Side-chain changes in a minibinder against an IrrE N-terminal-like domain protein

The target is an IrrE N-terminal-like domain-containing protein from Streptosporangium.

Target sequence: MRLPVQDGGWDRSPGVYDPVARRIGVGTVPSPSVSVCGHELGHACDHMDGFPSRAQLWAGLHRQCADHLASPYREDAGELFAECFACVLTRRVTRLIRLLGDEARAEGVYHWLSGRYGIG

Starting minibinder sequence: MAKIKGITKPKKDGYIIYTARVKYDDDEFILEFKVYEDDSDDEIIKLIEKVAKVAKKILKRLVKKKKKKKKKKQ

The predicted pose of the binder on its target:
Amino acid sequence: MRLPVQDGGWDRSPGVYDPVARRIGVGTVPSPSVSVCGHELGHACDHMDGFPSRAQLWAGLHRQCADHLASPYREDAGELFAECFACVLTRRVTRLIRLLGDEARAEGVYHWLSGRYGIG
Amino acid sequence: MAKIKGITKPKKDGYIIYTARVKYDDDEFILEFKVYEDDSDDEIIKLIEKVAKVAKKILKRLVKKKKKKKKKKQ
């Protein structure tokens, strides 16, 4: 298999998801994510599932969290989706609560992602 | 099961790229891990295997979802 080296992105970020190639790259740059691999897999699942991160349910959740969220999660609902996915995949419930700013909200997101993708 | 394929880069680059293909039905998902030479191969392979298992489960669910939609459309 050939190794796709993306134009600068792989070397300048902790990871990447390429939707054209359906390819996850996990790089060497340190990341605050609970799991770079889990985060990028979250992007892949979002893409292949028709972008639930852009649907009304997730958009509403994203708006509810807006005042609490830091960059890049505040500006990008897909980034929030990917990091929530990573938290659930790795069973990092405390980190999910911290990310979303509310225990009940975190519980709802955990159950939704767990049921939808069989993770957690 | 995903197949794991590693490629060694020249020493001055200081990293290795591990590649795994996750296949189900006609769909494929590619996992690539760029790691420094001093990381344990065993731990990286374990990580790749865990991710590949999860990715395959998700791919299987999504392929089945697509097949249901095609049947309803017909």
């Amino acid at each position: 298999m050939r190794l796709p080296v993306q134009d600068g992105g792989w070397d300048r970020s902790p990871g990447v998801y390429d939707p054209v190639a359906r390819r996850i790259g996990v790089g060497t740059v340190p990341s605050p994510s609970v799991s770079v691999c889990g985060h990028e897999l979250g992007h892949a699942c979002d893409h292949m599932d028709g972008f639930p991160s852009r649907a009304q349910l997730w958009a509403g959740l994203h708006r509810q969290c807006a005042d609490h969220l830091a960059s890049p999660y505040r500006e990008d609902a897909g980034e929030l989706f990917a990091e929530c996915f990573a938290c659930v995949l790795t069973r990092r419930v405390t980190r999910l609560i911290r990310l979303l700013g509310d225990e009940a909200r975190a519980e709802g997101v955990y159950h939704w992602l767990s049921g939808r993708y069989g993770i957690g | 099961m995903a197949k794991i394929k590693g490629i060694t880069k020249p020493k001055k680059d200081g990293y290795i790229i591990y590649t795994a293909r996750v296949k189900y039905d006609d769909d494929e998902f590619i996992l690539e891990f760029k790691v420094y030479e001093d990381d344990s191969d065993d731990e990286i392979i374990k990580l790749i295997e865990k991710v590949a298992k999860v990715a395959k489960k998700i791919l299987k669910r999504l392929v089945k979802k697509k097949k249901k939609k095609k049947k309803k459309k017909q």

Every structure described here, and every gain, loss or neutral effect, is computed rather than measured.

1. The starting design is our first reference, the design to beat, and it receives E28D/L31Y on its third strand. Binder E28 only grazes target R22, while L31 rests against target I24. With these mutations, predicted binding is diminished, and the reference stays. The candidate cannot be placed reliably on the target. Tyrosine may be too bulky or polar for the leucine's place, though its effect is not separated from that of E28D.

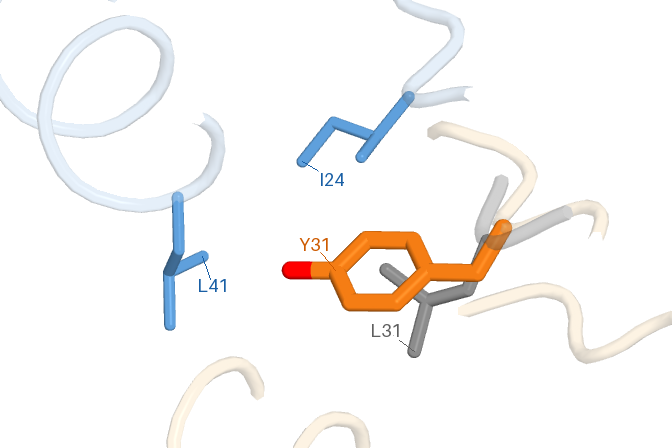
L31Y near target I24 and L41, with the old side chain in gray, the new one in orange and target residues in blue. In every panel, a dashed line is a polar contact in that particular model; the text counts only contacts that most of the models share.

2. In K5L/K9R/F33A, neither binder lysine has a lasting target contact, whereas F33 lies against target V26 and C37. The computed effect on binding is detrimental, so the mutations are dropped. No dependable bound arrangement emerges. The likeliest cause is F33A, which leaves a methyl group where a whole ring covered nonpolar surface.

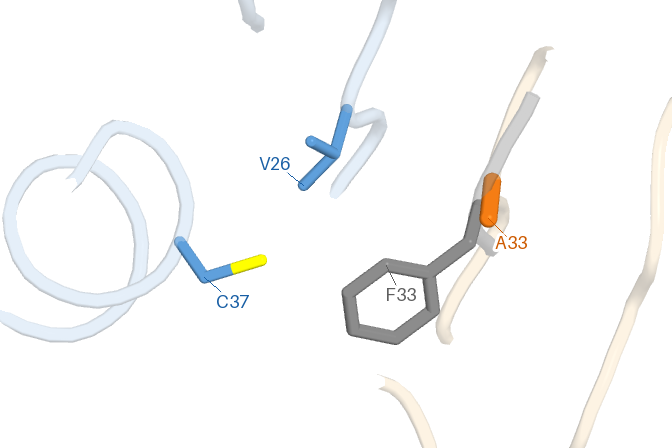
Binder mutation F33A beside target V26 and C37.

3. The binder is altered by K9E/F29H. Its K9 is in a loop without a steady partner, and F29, on the third strand, meets target A44 and M48. Its grip is predicted to loosen, and the reference stands. The modelled placement is too uncertain to show contacts, but polar histidine plausibly suits this greasy patch less well than phenylalanine.

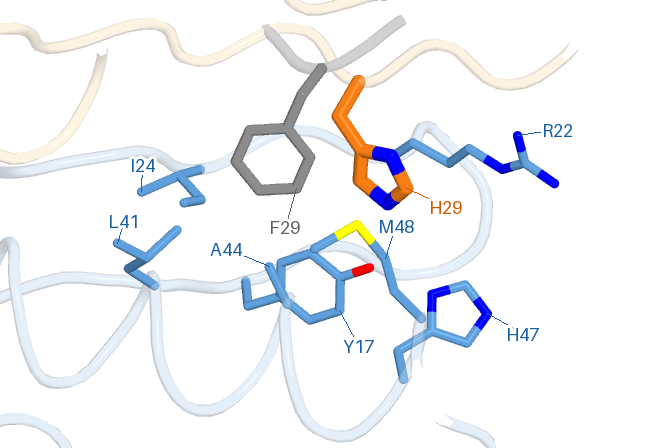
Binder mutation F29H among target residues including R22, A44, H47 and M48.

4. Next comes F29L/Y36F. Binder F29 touches target A44 and M48, and Y36, further along the strand, touches target T28. The entry for this candidate is a predicted improvement, and it becomes the reference. L29 contacts target R22 and A44, and F36 stays against T28. Elsewhere, binder K34 loses target T28, and binder I58 loses target F85 and Y117. The contacts do not readily explain the gain, and neither mutation can claim it alone.

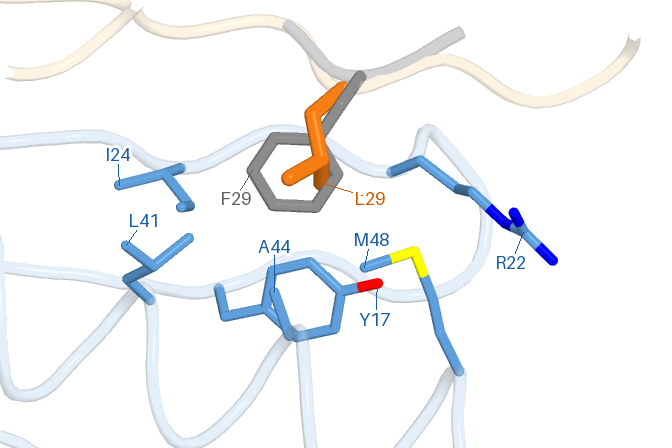
Binder mutation F29L, with target Y17, R22, A44 and M48 among its neighbors.

5. L29E/V35A/K65P changes binder L29, which touches target R22 and A44; V35, which brushes target T28; and helical K65, which forms a salt bridge with target D49 near the like-charged R116. The way I read the prediction, this is a large loss for binding, and nothing is kept. No trustworthy complex results. Glutamate brings charge to a largely nonpolar patch, while proline removes the salt bridge and tends to break helices, so either could be responsible.

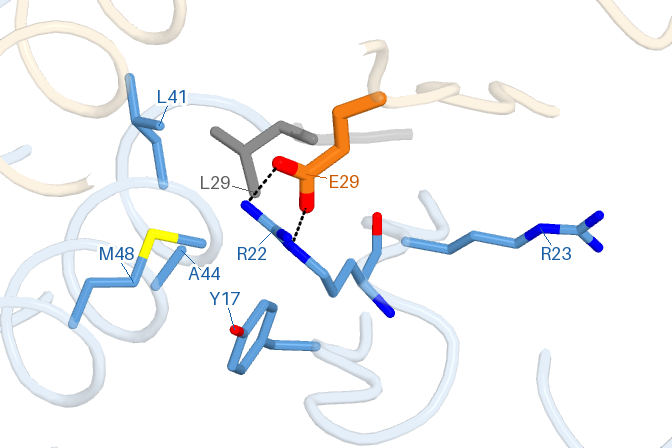
Binder mutation L29E near target R22, A44 and M48.

6. Consider E32D/F33L. Binder E32 lies along target R23, forms a salt bridge with it, and shares backbone hydrogen bonds with target I24 and V26. Binder F33 covers target V26 and C37. In the presence of this pair, modelled binding is diminished, and the reference is retained. D32 preserves the glutamate's interactions, but L33 keeps V26 and loses C37. That loss probably matters, even though binder I17 and I58 gain contact with target W10 and F85, respectively.

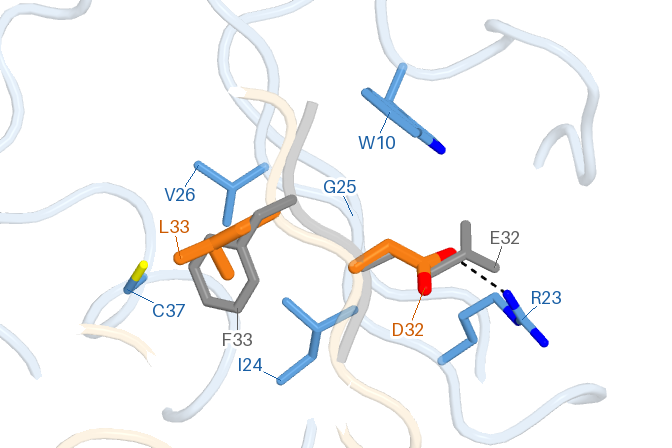
Binder mutations E32D/F33L with target R23, I24, V26 and C37.

7. V51F/R61L lies in the binder's helix. V51 touches target C37, while R61 leans on target Y117 and G118 and hydrogen-bonds to the backbone of G115. The predicted effect on binding is favorable, and both mutations enter the reference. F51 reaches target L89 as well as C37, and L61 retains Y117. Binder V54 also gains target L89, and I58 gains target F85. Fuller hydrophobic packing seems to outweigh the lost hydrogen bond, though each mutation's share is unknown.

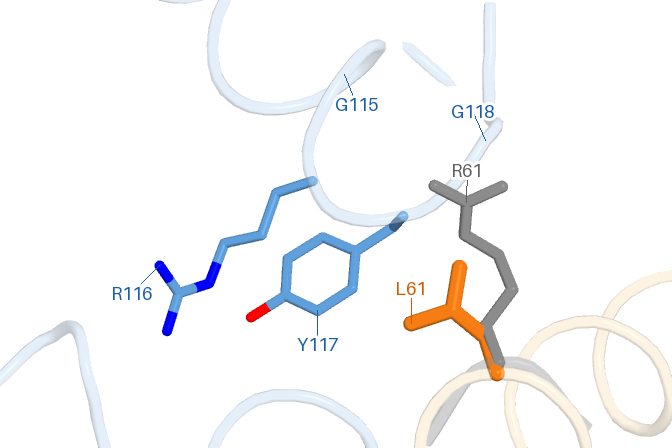
Binder mutation R61L beside target G115, R116, Y117 and G118.

8. The binder now receives I30T/K34R/K57L. Its I30 touches target R23 and pairs with the backbone of R22 and I24. Its K34 contacts target W10, forms a salt bridge with D11 and pairs with the backbone of V26, while its K57 skims target G118. The modelled grip is greatly loosened, and the candidate is set aside. T30 keeps its contacts and L57 meets target Y117, but R34 trades its former interactions for contact with target V26 and a hydrogen bond to the G27 backbone. The binder shifts, and its L29 leaves target A44 and M48. This displacement may cost more than the new contacts return.

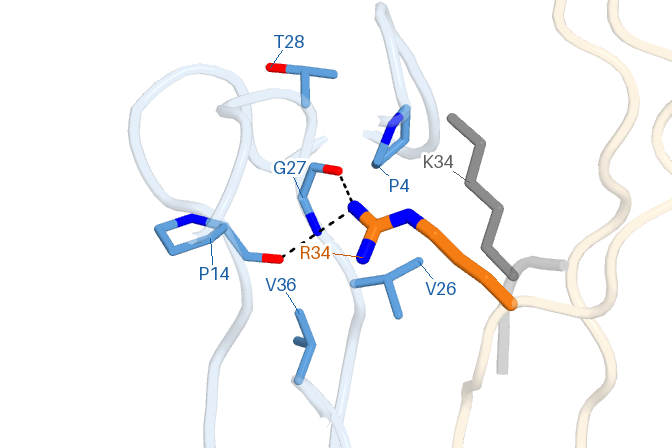
K34R near target V26, G27 and T28, with the old binder laid onto the new pose.

9. K9I/E32V changes binder K9, which has no steady partner, and E32, the salt-bridge partner of target R23. This one goes down as essentially no predicted change, so the reference remains. V32 keeps the backbone bonds to target I24 and V26 and lies against W10 and R23. Valine favors strands, and its nonpolar contact may compensate for the missing salt bridge.

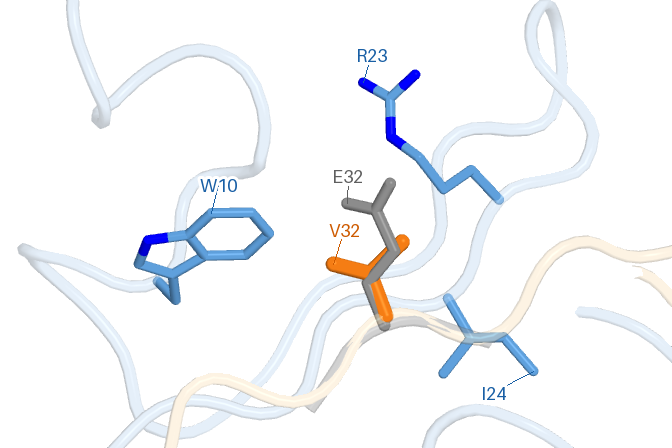
Binder mutation E32V with target W10, R23 and I24.

10. Take L29W/I30V. In the reference, binder L29 touches target R22, A44 and M48, and I30 lies against target R23. As I see it, the pair makes little difference to predicted binding, and it is not adopted. W29 adds target I24 and L41, while V30 keeps its backbone bonds but loses R23. The binder shifts, gaining some contacts but separating its V54 from target L89 and its I58 from target F85. A large ring apparently fits, with gains and losses roughly cancelling.

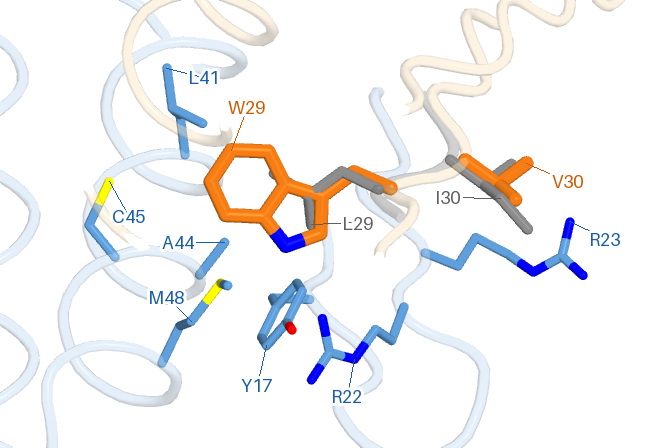
Binder mutations L29W/I30V among target R22, R23, L41, A44 and M48.

11. In D13G/A55V/L61V, binder D13 is a loop residue with no regular target contact. On the helix, A55 scarcely reaches target L41, and L61 touches target Y117. With these mutations, predicted binding is enhanced, and all three pass into the reference. V55 now sits against L41, V61 retains Y117, and binder D27 gains target M48; G13 remains unengaged. Filling the space beside L41 is an attractive explanation, but A55V is not tested alone.

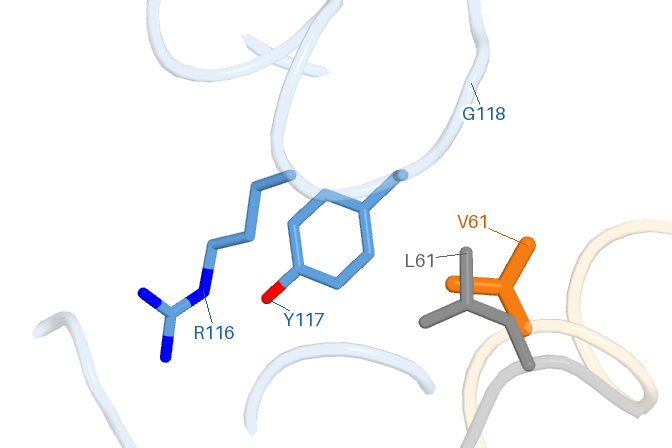
Binder mutation L61V beside target R116, Y117 and G118.

12. A2G/E32V combines a change at binder A2, a loop residue without a stable contact, with removal of the glutamate that pairs with target R23. The computed effect on binding is neutral, leaving the reference in place. G2 finds no partner, and V32 again meets target W10 and R23 with its backbone bonds intact. This supports the inference that the salt bridge is replaceable.

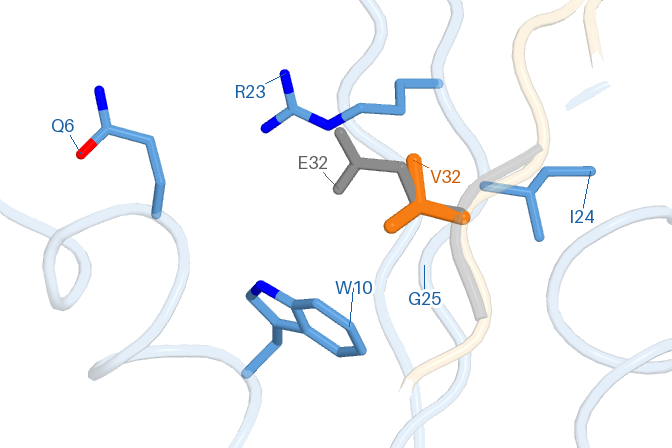
Binder mutation E32V near target Q6, W10, R23 and I24.

13. The binder is changed by L29N/E32N/D39S. Its L29 nestles among target Y17, R22, A44 and M48, its E32 pairs with target R23, and its loop residue D39 has no consistent contact. Its grip is expected to loosen sharply, and the reference holds. No reliable pose is found. Since position 32 can do without its charge, suspicion falls mainly on polar asparagine at 29, in keeping with the histidine and glutamate candidates.

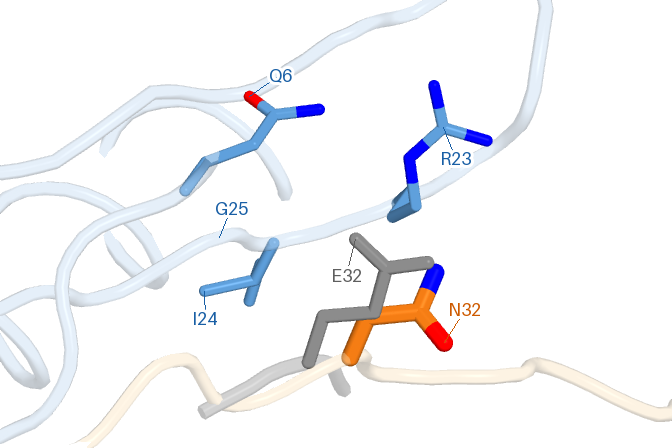
E32N near target R23, I24 and G25, with the variant laid onto the earlier design's pose.

14. Y15F/E49K alters the binder's second strand and helix, at residues that do not steadily touch the target. The entry here is about the same predicted binding as the reference, and neither mutation is carried forward. F15 picks up target T28, while K49 stays unengaged. The added contact is presumably too peripheral to matter much.

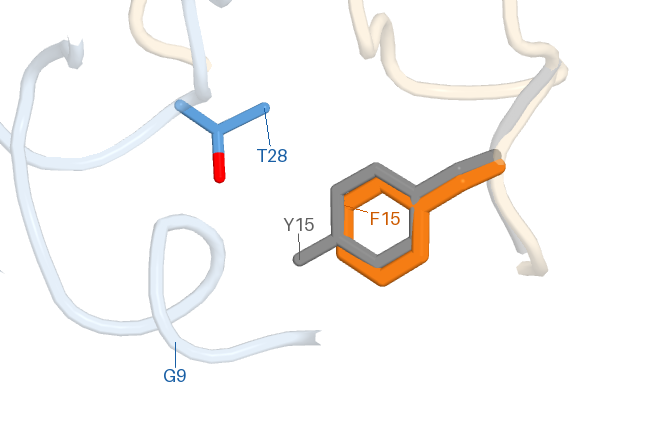
Binder mutation Y15F with target G9 and T28.

15. Y15F/V54T/I58V joins the same change at the unengaged Y15 to two in the helix. Binder V54 touches target L89, and I58 sits against target L41, C45 and F85. To my eye, the computed result is a non-event for binding, and the reference is unchanged. F15 makes no lasting contact this time, T54 keeps L89, and V58 only brushes its target neighbors. Binder L62 gains target Y117, which may help offset the smaller side chain at 58.

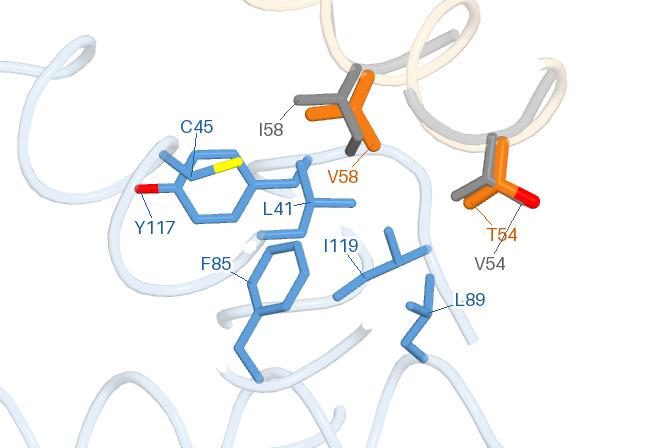
Binder mutations V54T/I58V with target L41, C45, F85 and L89.

16. In E28A/E32V, binder E28 makes only glancing contact with target R22, and E32 has its salt bridge to target R23. In their presence, these mutations leave predicted binding about the same, and they are not retained. A28 remains marginal, and V32 once more meets target W10 and R23 while preserving the backbone pairing. Neither acidic side chain seems essential.

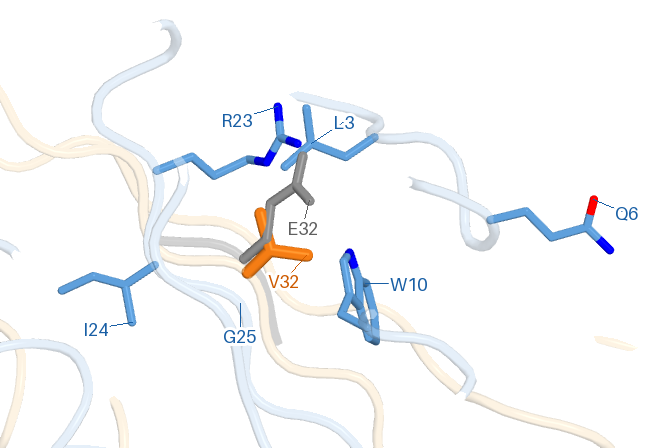
Binder mutation E32V among target L3, Q6, W10 and R23.

17. Y15R/L29M/K34M changes binder Y15, which lacks a steady contact; L29, which touches target Y17, R22, A44 and M48; and K34, which here hydrogen-bonds to the backbone of target D7 and V26. The predicted effect on binding is detrimental, and the reference stays. R15 grazes target D11 and T28, and M29 gains target I24 but loses M48. M34 keeps the V26 pairing and meets target W10, but gives up D7. Either lost interaction could contribute, and the mutations cannot be disentangled.

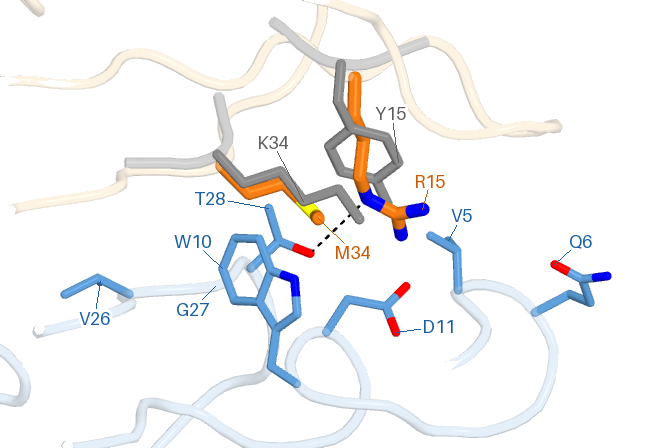
Binder mutations Y15R/K34M near target W10, D11, V26 and T28.

The best design overall is candidate 11, which carries D13G/F29L/Y36F/V51F/A55V/R61V relative to the start. It is predicted to bind far better than the starting design, and its interface is modelled with confidence.

Final sequence: MAKIKGITKPKKGGYIIYTARVKYDDDELILEFKVFEDDSDDEIIKLIEKFAKVVKKILKVLVKKKKKKKKKKQ

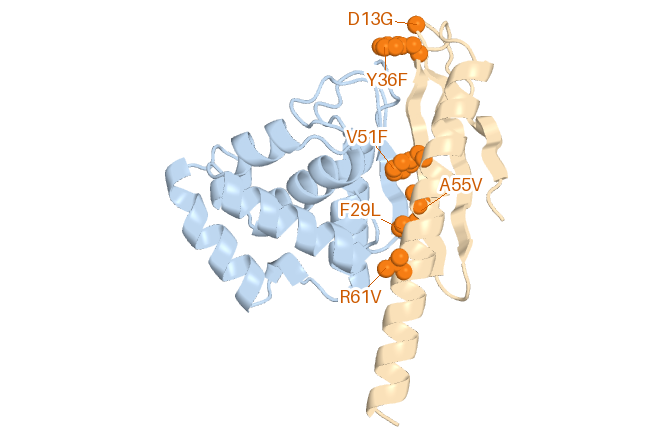
The whole final complex, with the target in pale blue, the binder in pale orange and side chains that differ from the start as orange spheres.

The predictions favor a binder whose strand pairs with the backbone of target R22, I24 and V26 through positions 30, 32 and 34. Between and beside them belong hydrophobic side chains: leucine at 29 against target A44 and M48, leucine at 31 against I24, phenylalanine at 33 over V26 and C37, and an aromatic ring at 36 by T28. Position 29 also appears to accept tryptophan, and 32 takes glutamate or valine. Lysine is the safest choice at 34, since both candidates replacing it fare worse, albeit with other mutations present.

On the binder's helix, they favor a nonpolar face: F51, V55 and I58 around target L41, V54 against target L89, and V61 against target Y117. Binder D27 and K65 supply salt bridges to target R22 and D49, though their individual worth is untested. Modest changes at 54 and 58 seem tolerated. The changes to avoid, all inferred from combined mutations, are polar or charged residues at 29, tyrosine at 31, smaller side chains at 33, and proline in the helix.